Client: My target is a YceI family protein from Thermonema: MKPLFKKYGLYCLLLCLPAWAWAQPGWKVEDYSIHFKIKNAGFYVDGTLNDLEASIAFDPATLKGKIEASVGVATINTDNRTRDKHLLSADYFDAARFPRIYMKSYDFKRAKSGNYIGYFYLTIKDVTRQVTVPFKFDGKTFDGYLEINRRDFGVGDKSWILSDMVKVFIRVNVSRLKN

My starting nanobody is: QVQLVESGGGSVQAGGSLRLSCAASGNIRSLDVVGWFRQAPGKEREGVAALVISLGKTYYADSVKGRFTVSLDNAKNTVYLQMNSLKPEDTALYYCAAAPDAFFYSQKSRSGWDYWGQGTQVTVSA

Here is the predicted structure of the unmutated complex.
Amino acid sequence: MKPLFKKYGLYCLLLCLPAWAWAQPGWKVEDYSIHFKIKNAGFYVDGTLNDLEASIAFDPATLKGKIEASVGVATINTDNRTRDKHLLSADYFDAARFPRIYMKSYDFKRAKSGNYIGYFYLTIKDVTRQVTVPFKFDGKTFDGYLEINRRDFGVGDKSWILSDMVKVFIRVNVSRLKN
Amino acid sequence: QVQLVESGGGSVQAGGSLRLSCAASGNIRSLDVVGWFRQAPGKEREGVAALVISLGKTYYADSVKGRFTVSLDNAKNTVYLQMNSLKPEDTALYYCAAAPDAFFYSQKSRSGWDYWGQGTQVTVSA
């Protein structure tokens, strides 16, 4: 009977570090701002989204990690109560069927500026699209920006008055999770 | 509550002109956008023109730009659609619509428009 165990079996066990040894740094959300702007008749309407739920793992040195987040659609606030209720309707966000907007990272890269580029799946209603999010991170604050076309997600119809393009500004203040 | 009544439709030869009126009554101070729509038999309804009242800004479909003009007479609470250089393809039932907030404007669907008139027929003969 030949033993299948060689002396290298012990080295394999020593090299099989616990999964926490490969885990990316985790970040706890301390506070945040999710602000959007859309042109209506040539003027910007400002809005916010709240009820953020996030899991943030990101190593700025290796560019490895996973960021998954969602916000509550019913928290939309454009400083107009009637407008905010209408935005929840089936023609816009359809909040009764799709109560949350989701973003899930699938890649990260370093930009030429020394900042970062995040690649995310963005889900609004029943539509998922790939989006590119340039962002800054200094160990305390994530500061990201993206532009989306609302009509790609079926959020309202074609309009001469309301722009298709939405500017989105995301700021998240974080602290390092201890483990 | 707001009521909208269109008038001024009729028959005209190609190259002619018509002026449609959309008279508003009721709580009209709540309105900020008025739109003109048309629907030909067997075709989808389409937006023709719009006016944002608070800003005086006007919008037009490409097919009517330069030929149609929308305007407001505040004293009469009436929005006009002046239609010049009419073509047979302008033949349709014309509707006015109004809403309190231009944010929800839709040029193709009834959604986003709170009030509608009954329509006035425009027929343009060759």

How does it sit?

Consultant: Mostly through CDR3, numbering sequentially along each chain. The binder's Phe103 and Phe104 rest on a largely hydrophobic patch, while Asp101 forms a salt bridge with the target's Arg83. Binder residues 105 to 107 follow the target loop from Asp157 to Ile161, which CDR2 also touches. Every structure and outcome here is computed, with no experimental confirmation.

Client: How do binder replacements Lys57 to Thr and Gln107 to Glu together affect predicted binding?

Consultant: It is essentially unaffected. In CDR2, the shorter Thr57 loses lysine's hydrogen bond to the target's Ala41 backbone. Glu107 keeps glutamine's backbone pairing with the target's Lys158 and one hydrogen bond to Trp160, but drops another to that residue's backbone. Neither replacement is kept.

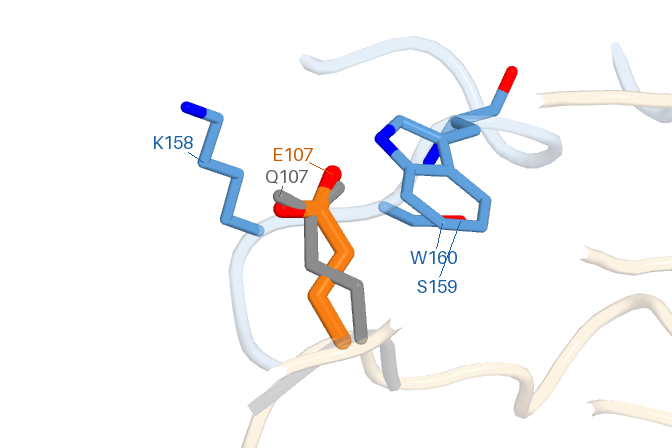
Gln107 to Glu beside Lys158, Ser159 and Trp160, with the old side chain gray, the new one orange and target residues blue. The close-ups each come from a single predicted structure, whose polar contacts are dashed; a bond that most other predictions lack is treated as absent in the text.

Client: With Phe103 to Ala and Gln107 to Glu, the mutant binds about as well as the start. True or false?

Consultant: False; predicted binding is far worse, with no reliable pose. Phe103 lies against the target's Ile38, Asn40, Val45, Arg83, Leu87 and Leu162, which a methyl group could hardly span. That is the likelier cause, though the replacements come together.

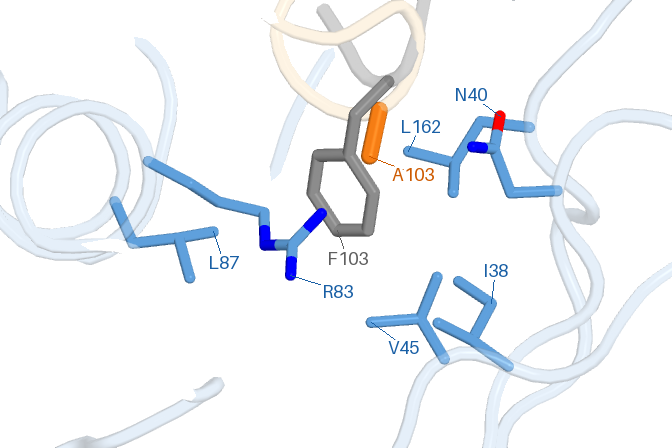
Phe103 to Ala among the target's Ile38, Asn40, Val45, Arg83, Leu87 and Leu162.

Client: Is Asp101 to Tyr favourable or unfavourable?

Consultant: Strongly unfavourable for predicted binding, and the mutant cannot be placed with confidence. A neutral, bulky tyrosine cannot reproduce the salt bridge with the target's Arg83, so I infer that the charge, the compact size or both matter.

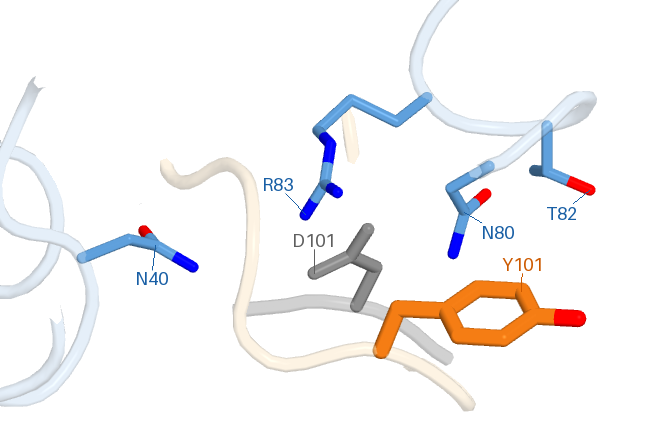
Asp101 to Tyr near the target's Asn40, Asn80, Thr82 and Arg83.

Client: Tell me whether Phe104 to Leu affects binding.

Consultant: It seems to: predicted binding weakens. The ring sits against the target's helical Arg83, His86 and Leu87, plus Tyr92. The mutant's pose is uncertain, but leucine, though hydrophobic, probably lacks the flat face these neighbours suit.

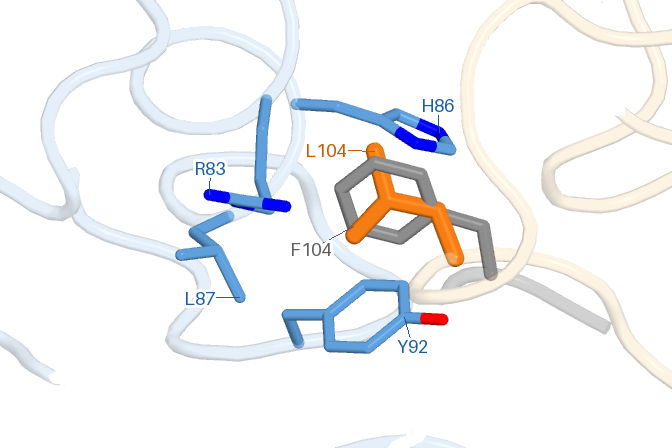
Phe104 to Leu beside the target's Arg83, His86, Leu87 and Tyr92.

Client: What happens to binding with Tyr59 to Trp and Tyr105 to Lys?

Consultant: Its predicted strength goes down, and no dependable pose emerges. Both tyrosines, from CDR2 and CDR3 respectively, lean on the target's Trp160 and Ile161, with Tyr105 also touching Ser159. Tryptophan may crowd this spot and lysine may cover it poorly; I cannot separate the two.

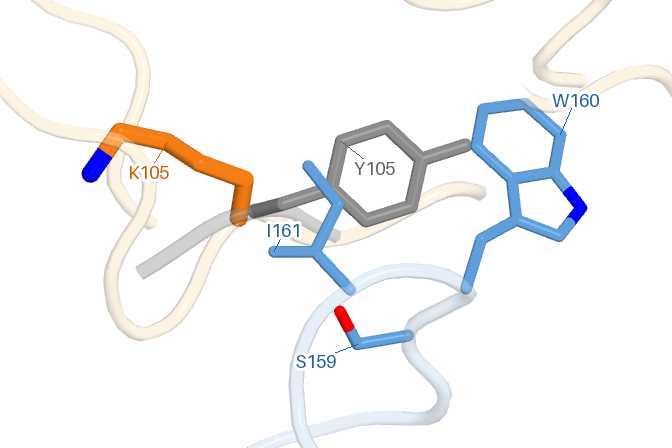
Tyr105 to Lys beside the target's Ser159, Trp160 and Ile161.

Client: Suppose I claim Phe104 to Thr leaves binding about equal. True or false?

Consultant: False; the mutant is predicted to bind worse, and its placement is unclear. Small, polar threonine offers little to the target's His86, Leu87 and Tyr92. Since leucine also falls short, the aromatic ring appears to matter.

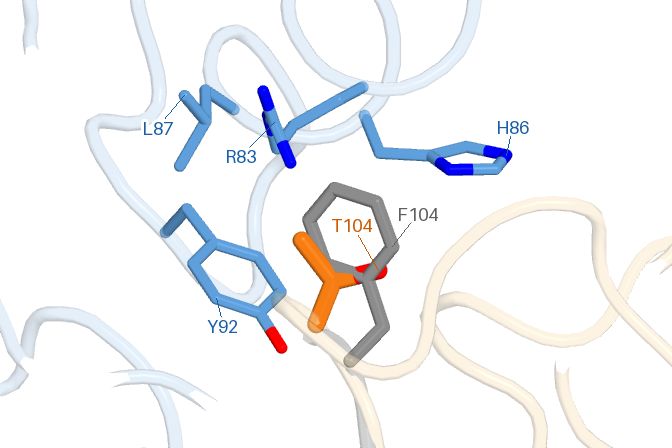
Phe104 to Thr near the target's Arg83, His86, Leu87 and Tyr92.

Client: Is Tyr59 to Leu, on its own, favourable or unfavourable?

Consultant: Very unfavourable in the prediction, leaving no trustworthy pose. Leucine removes both the ring and the hydroxyl from beside the target's Trp160 and Ile161. Tyrosine's particular shape probably fits there, which would also accord with the tryptophan mutant.

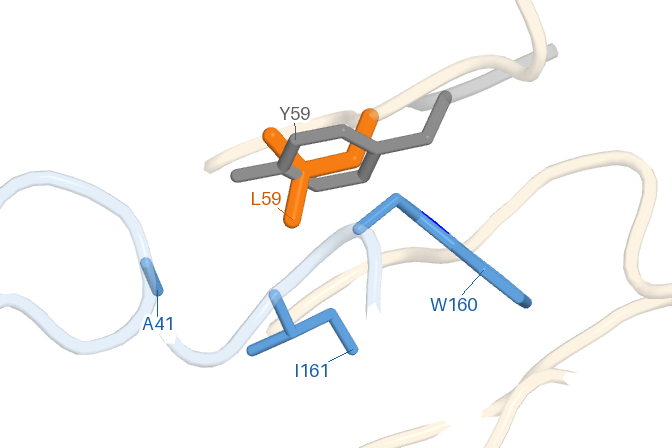
Tyr59 to Leu near the target's Ala41, Trp160 and Ile161.

Client: Does Phe103 to Val affect binding?

Consultant: Apparently so: modelled binding weakens, without a settled pose. Valine is hydrophobic, but presumably too short to reach across from the target's Ile38 and Val45 to Leu87 and Leu162.

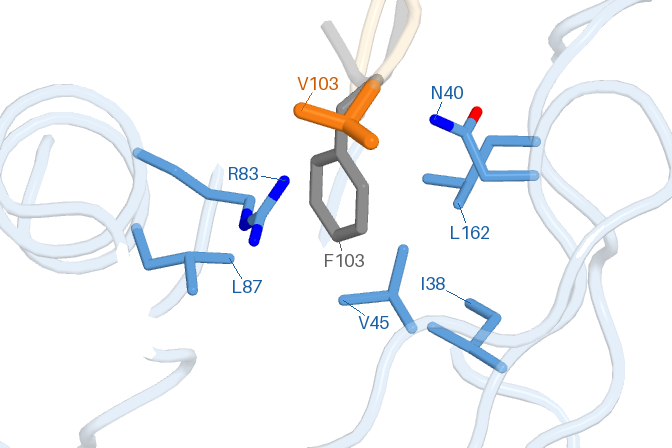
Phe103 to Val among the target's Ile38, Val45, Leu87 and Leu162.

Client: How does Phe103 to Ile change the favourability of binding?

Consultant: It goes down sharply in the prediction, again with no reliable pose. The contacts don't explain why isoleucine fares worse than the smaller valine. All three aliphatic replacements lose, suggesting that this patch suits a broad, flat ring. The start remains the best design so far.

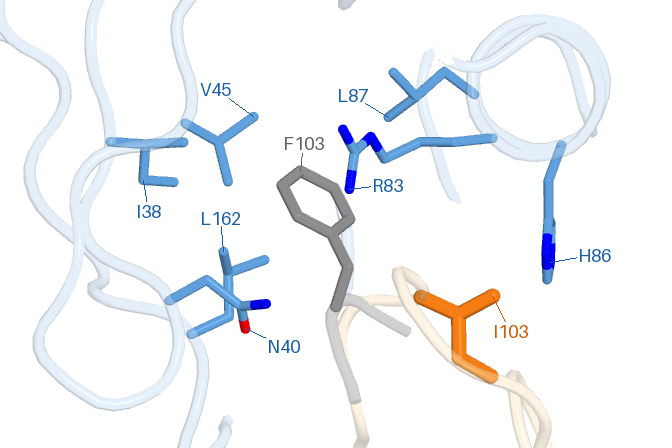
Phe103 to Ile, laid onto the earlier design's pose, near the target's Ile38, Val45, Leu87 and Leu162.

Client: Ala99 to Asp with Gln107 to Glu binds about as well as the start. True or false?

Consultant: False; it is predicted to bind better. Position 99 in CDR3 makes no steady target contact before or after. Glu107 again keeps its backbone pairing with the target's Lys158 and one hydrogen bond to Trp160, and now also touches Ser159, to which the binder's Tyr105 gains a backbone hydrogen bond. Negative charge may suit the neighbouring Lys158, but neither replacement earns separate credit. Both carry forward in the best design so far.

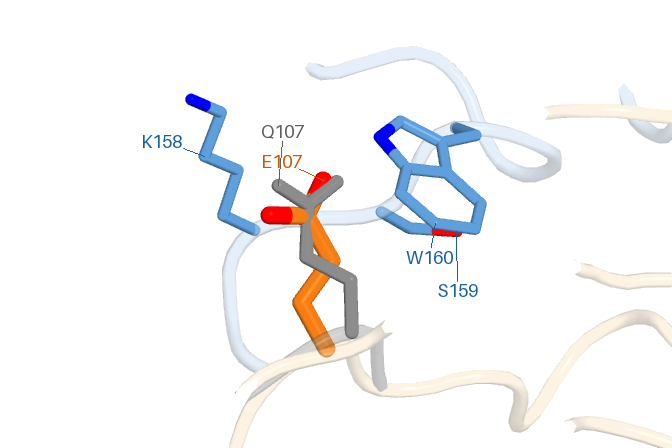
Gln107 to Glu alongside the target's Lys158, Ser159 and Trp160.

Client: On that design, is Leu55 to Ile favourable or unfavourable?

Consultant: Neither; the prediction looks neutral. Both isomers give CDR2 a hydrophobic contact with the target's Phe43. The binder's Val52 gains contact with the target's Ala41, while Lys57 loses its hydrogen bond there, perhaps an even trade. Leucine stays.

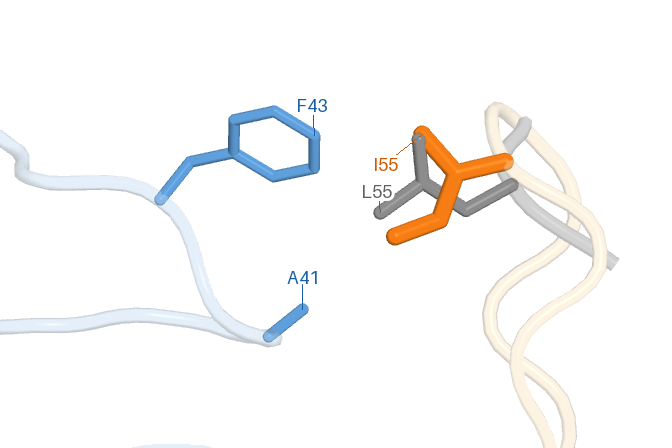
Leu55 to Ile beside the target's Ala41 and Phe43.

Client: Tell me whether Lys108 to Arg with Trp113 to Phe affects binding.

Consultant: It seems to: predicted binding improves. Both lie in CDR3. Arg108, like the lysine, only grazes the target's Asp157, and neither ring at 113 makes steady target contact. The binder's Ser111 even loses its hydrogen bond to the target's Asp91, so the contacts don't explain the gain. Both replacements join the best design so far.

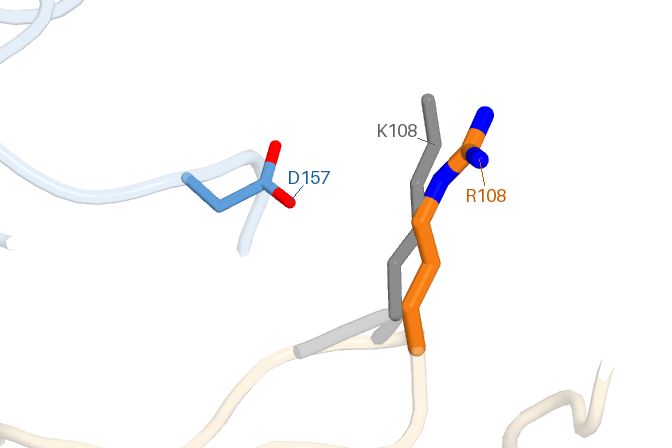
Lys108 to Arg near the target's Asp157.

Client: How does Leu55 to Ile affect binding in this new background?

Consultant: Predicted binding is about unchanged. Isoleucine again takes over the contact with the target's Phe43, and the binder's Lys57 again loses its bond to Ala41. Either branching pattern seems acceptable, and leucine is retained.

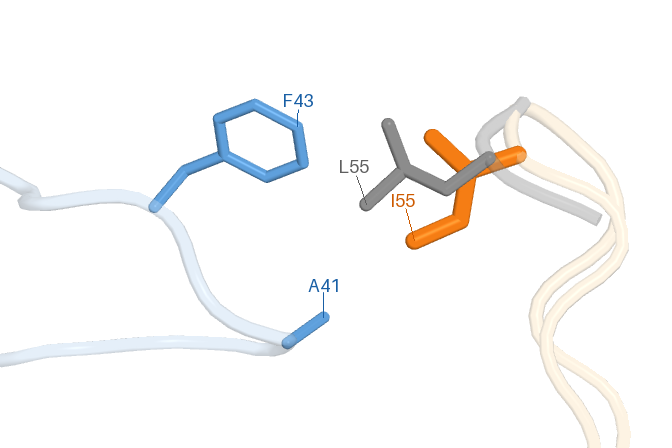
Leu55 to Ile near the target's Ala41 and Phe43.

Client: The Leu31 to Phe mutant and the best design so far bind about equally. True or false?

Consultant: False; the mutant is expected to bind better, and Phe31 is kept. Neither side chain at this CDR1 position touches the target steadily, but the binder's Ser106 gains a hydrogen bond to the target's Lys158 backbone. The larger ring might influence how CDR3 sits, though that is conjecture.

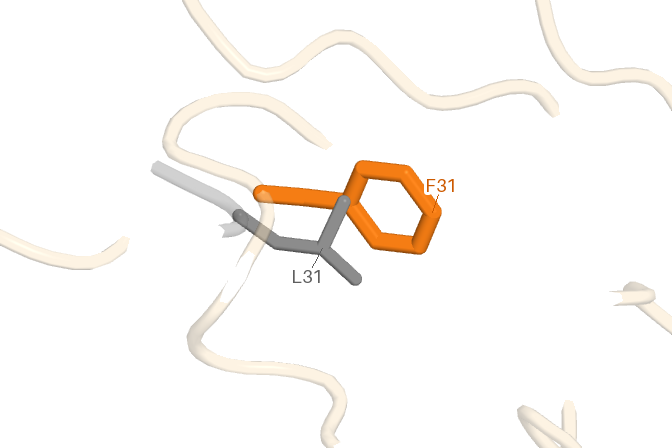
Leu31 to Phe, with no target residue close enough to draw.

Client: Is Ser54 to Arg favourable or unfavourable?

Consultant: Favourable for predicted binding, so it is kept too. This CDR2 position gains length and positive charge, yet has no steady target contact either way, leaving the improvement unexplained.

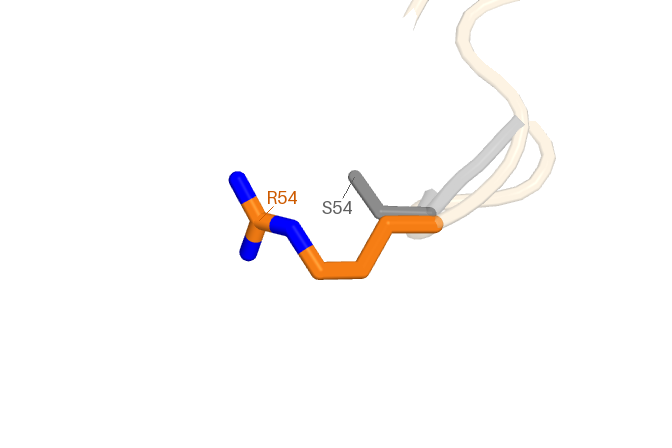
Ser54 to Arg, with no target residue near enough to show.

Client: Which design is best overall?

Consultant: That last mutant, combining Phe31, Arg54, Asp99, Glu107, Arg108 and Phe113. It has a confidently modelled interface and is predicted to bind far better than the start: QVQLVESGGGSVQAGGSLRLSCAASGNIRSFDVVGWFRQAPGKEREGVAALVIRLGKTYYADSVKGRFTVSLDNAKNTVYLQMNSLKPEDTALYYCAADPDAFFYSERSRSGFDYWGQGTQVTVSA

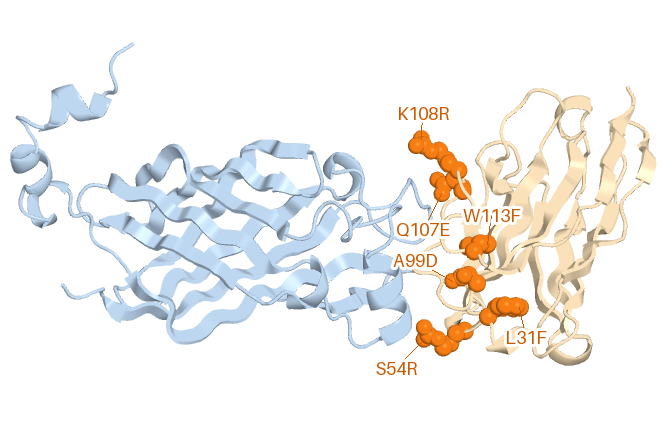
The final complex, with the target pale blue, the binder pale orange and side chains that differ from the start as orange spheres.

Client: What does this target want from a binder?

Consultant: The predictions favour an aromatic core: Phe103 across the target's Ile38, Val45, Leu87 and Leu162, Phe104 against its helix and Tyr92, and Tyr59 on Trp160 and Ile161. Tyr105 shares that last patch, though it is never replaced alone. Against the target's Phe43, binder position 55 accepts leucine or isoleucine.

Around that core they favour complementary charges, especially Asp101 opposite the target's Arg83. In the final model, Glu107 and Arg108 also form salt bridges with the target's Lys158 and Asp157 respectively, although Arg108 lies near the like-charged Arg151 and neither bridge's contribution is isolated. Gains can also come from positions without steady contact, such as 31 and 54. The predictions argue against trading the rings at 59, 103 or 104 for smaller, nonaromatic side chains, or the acid at 101 for a bulky neutral one.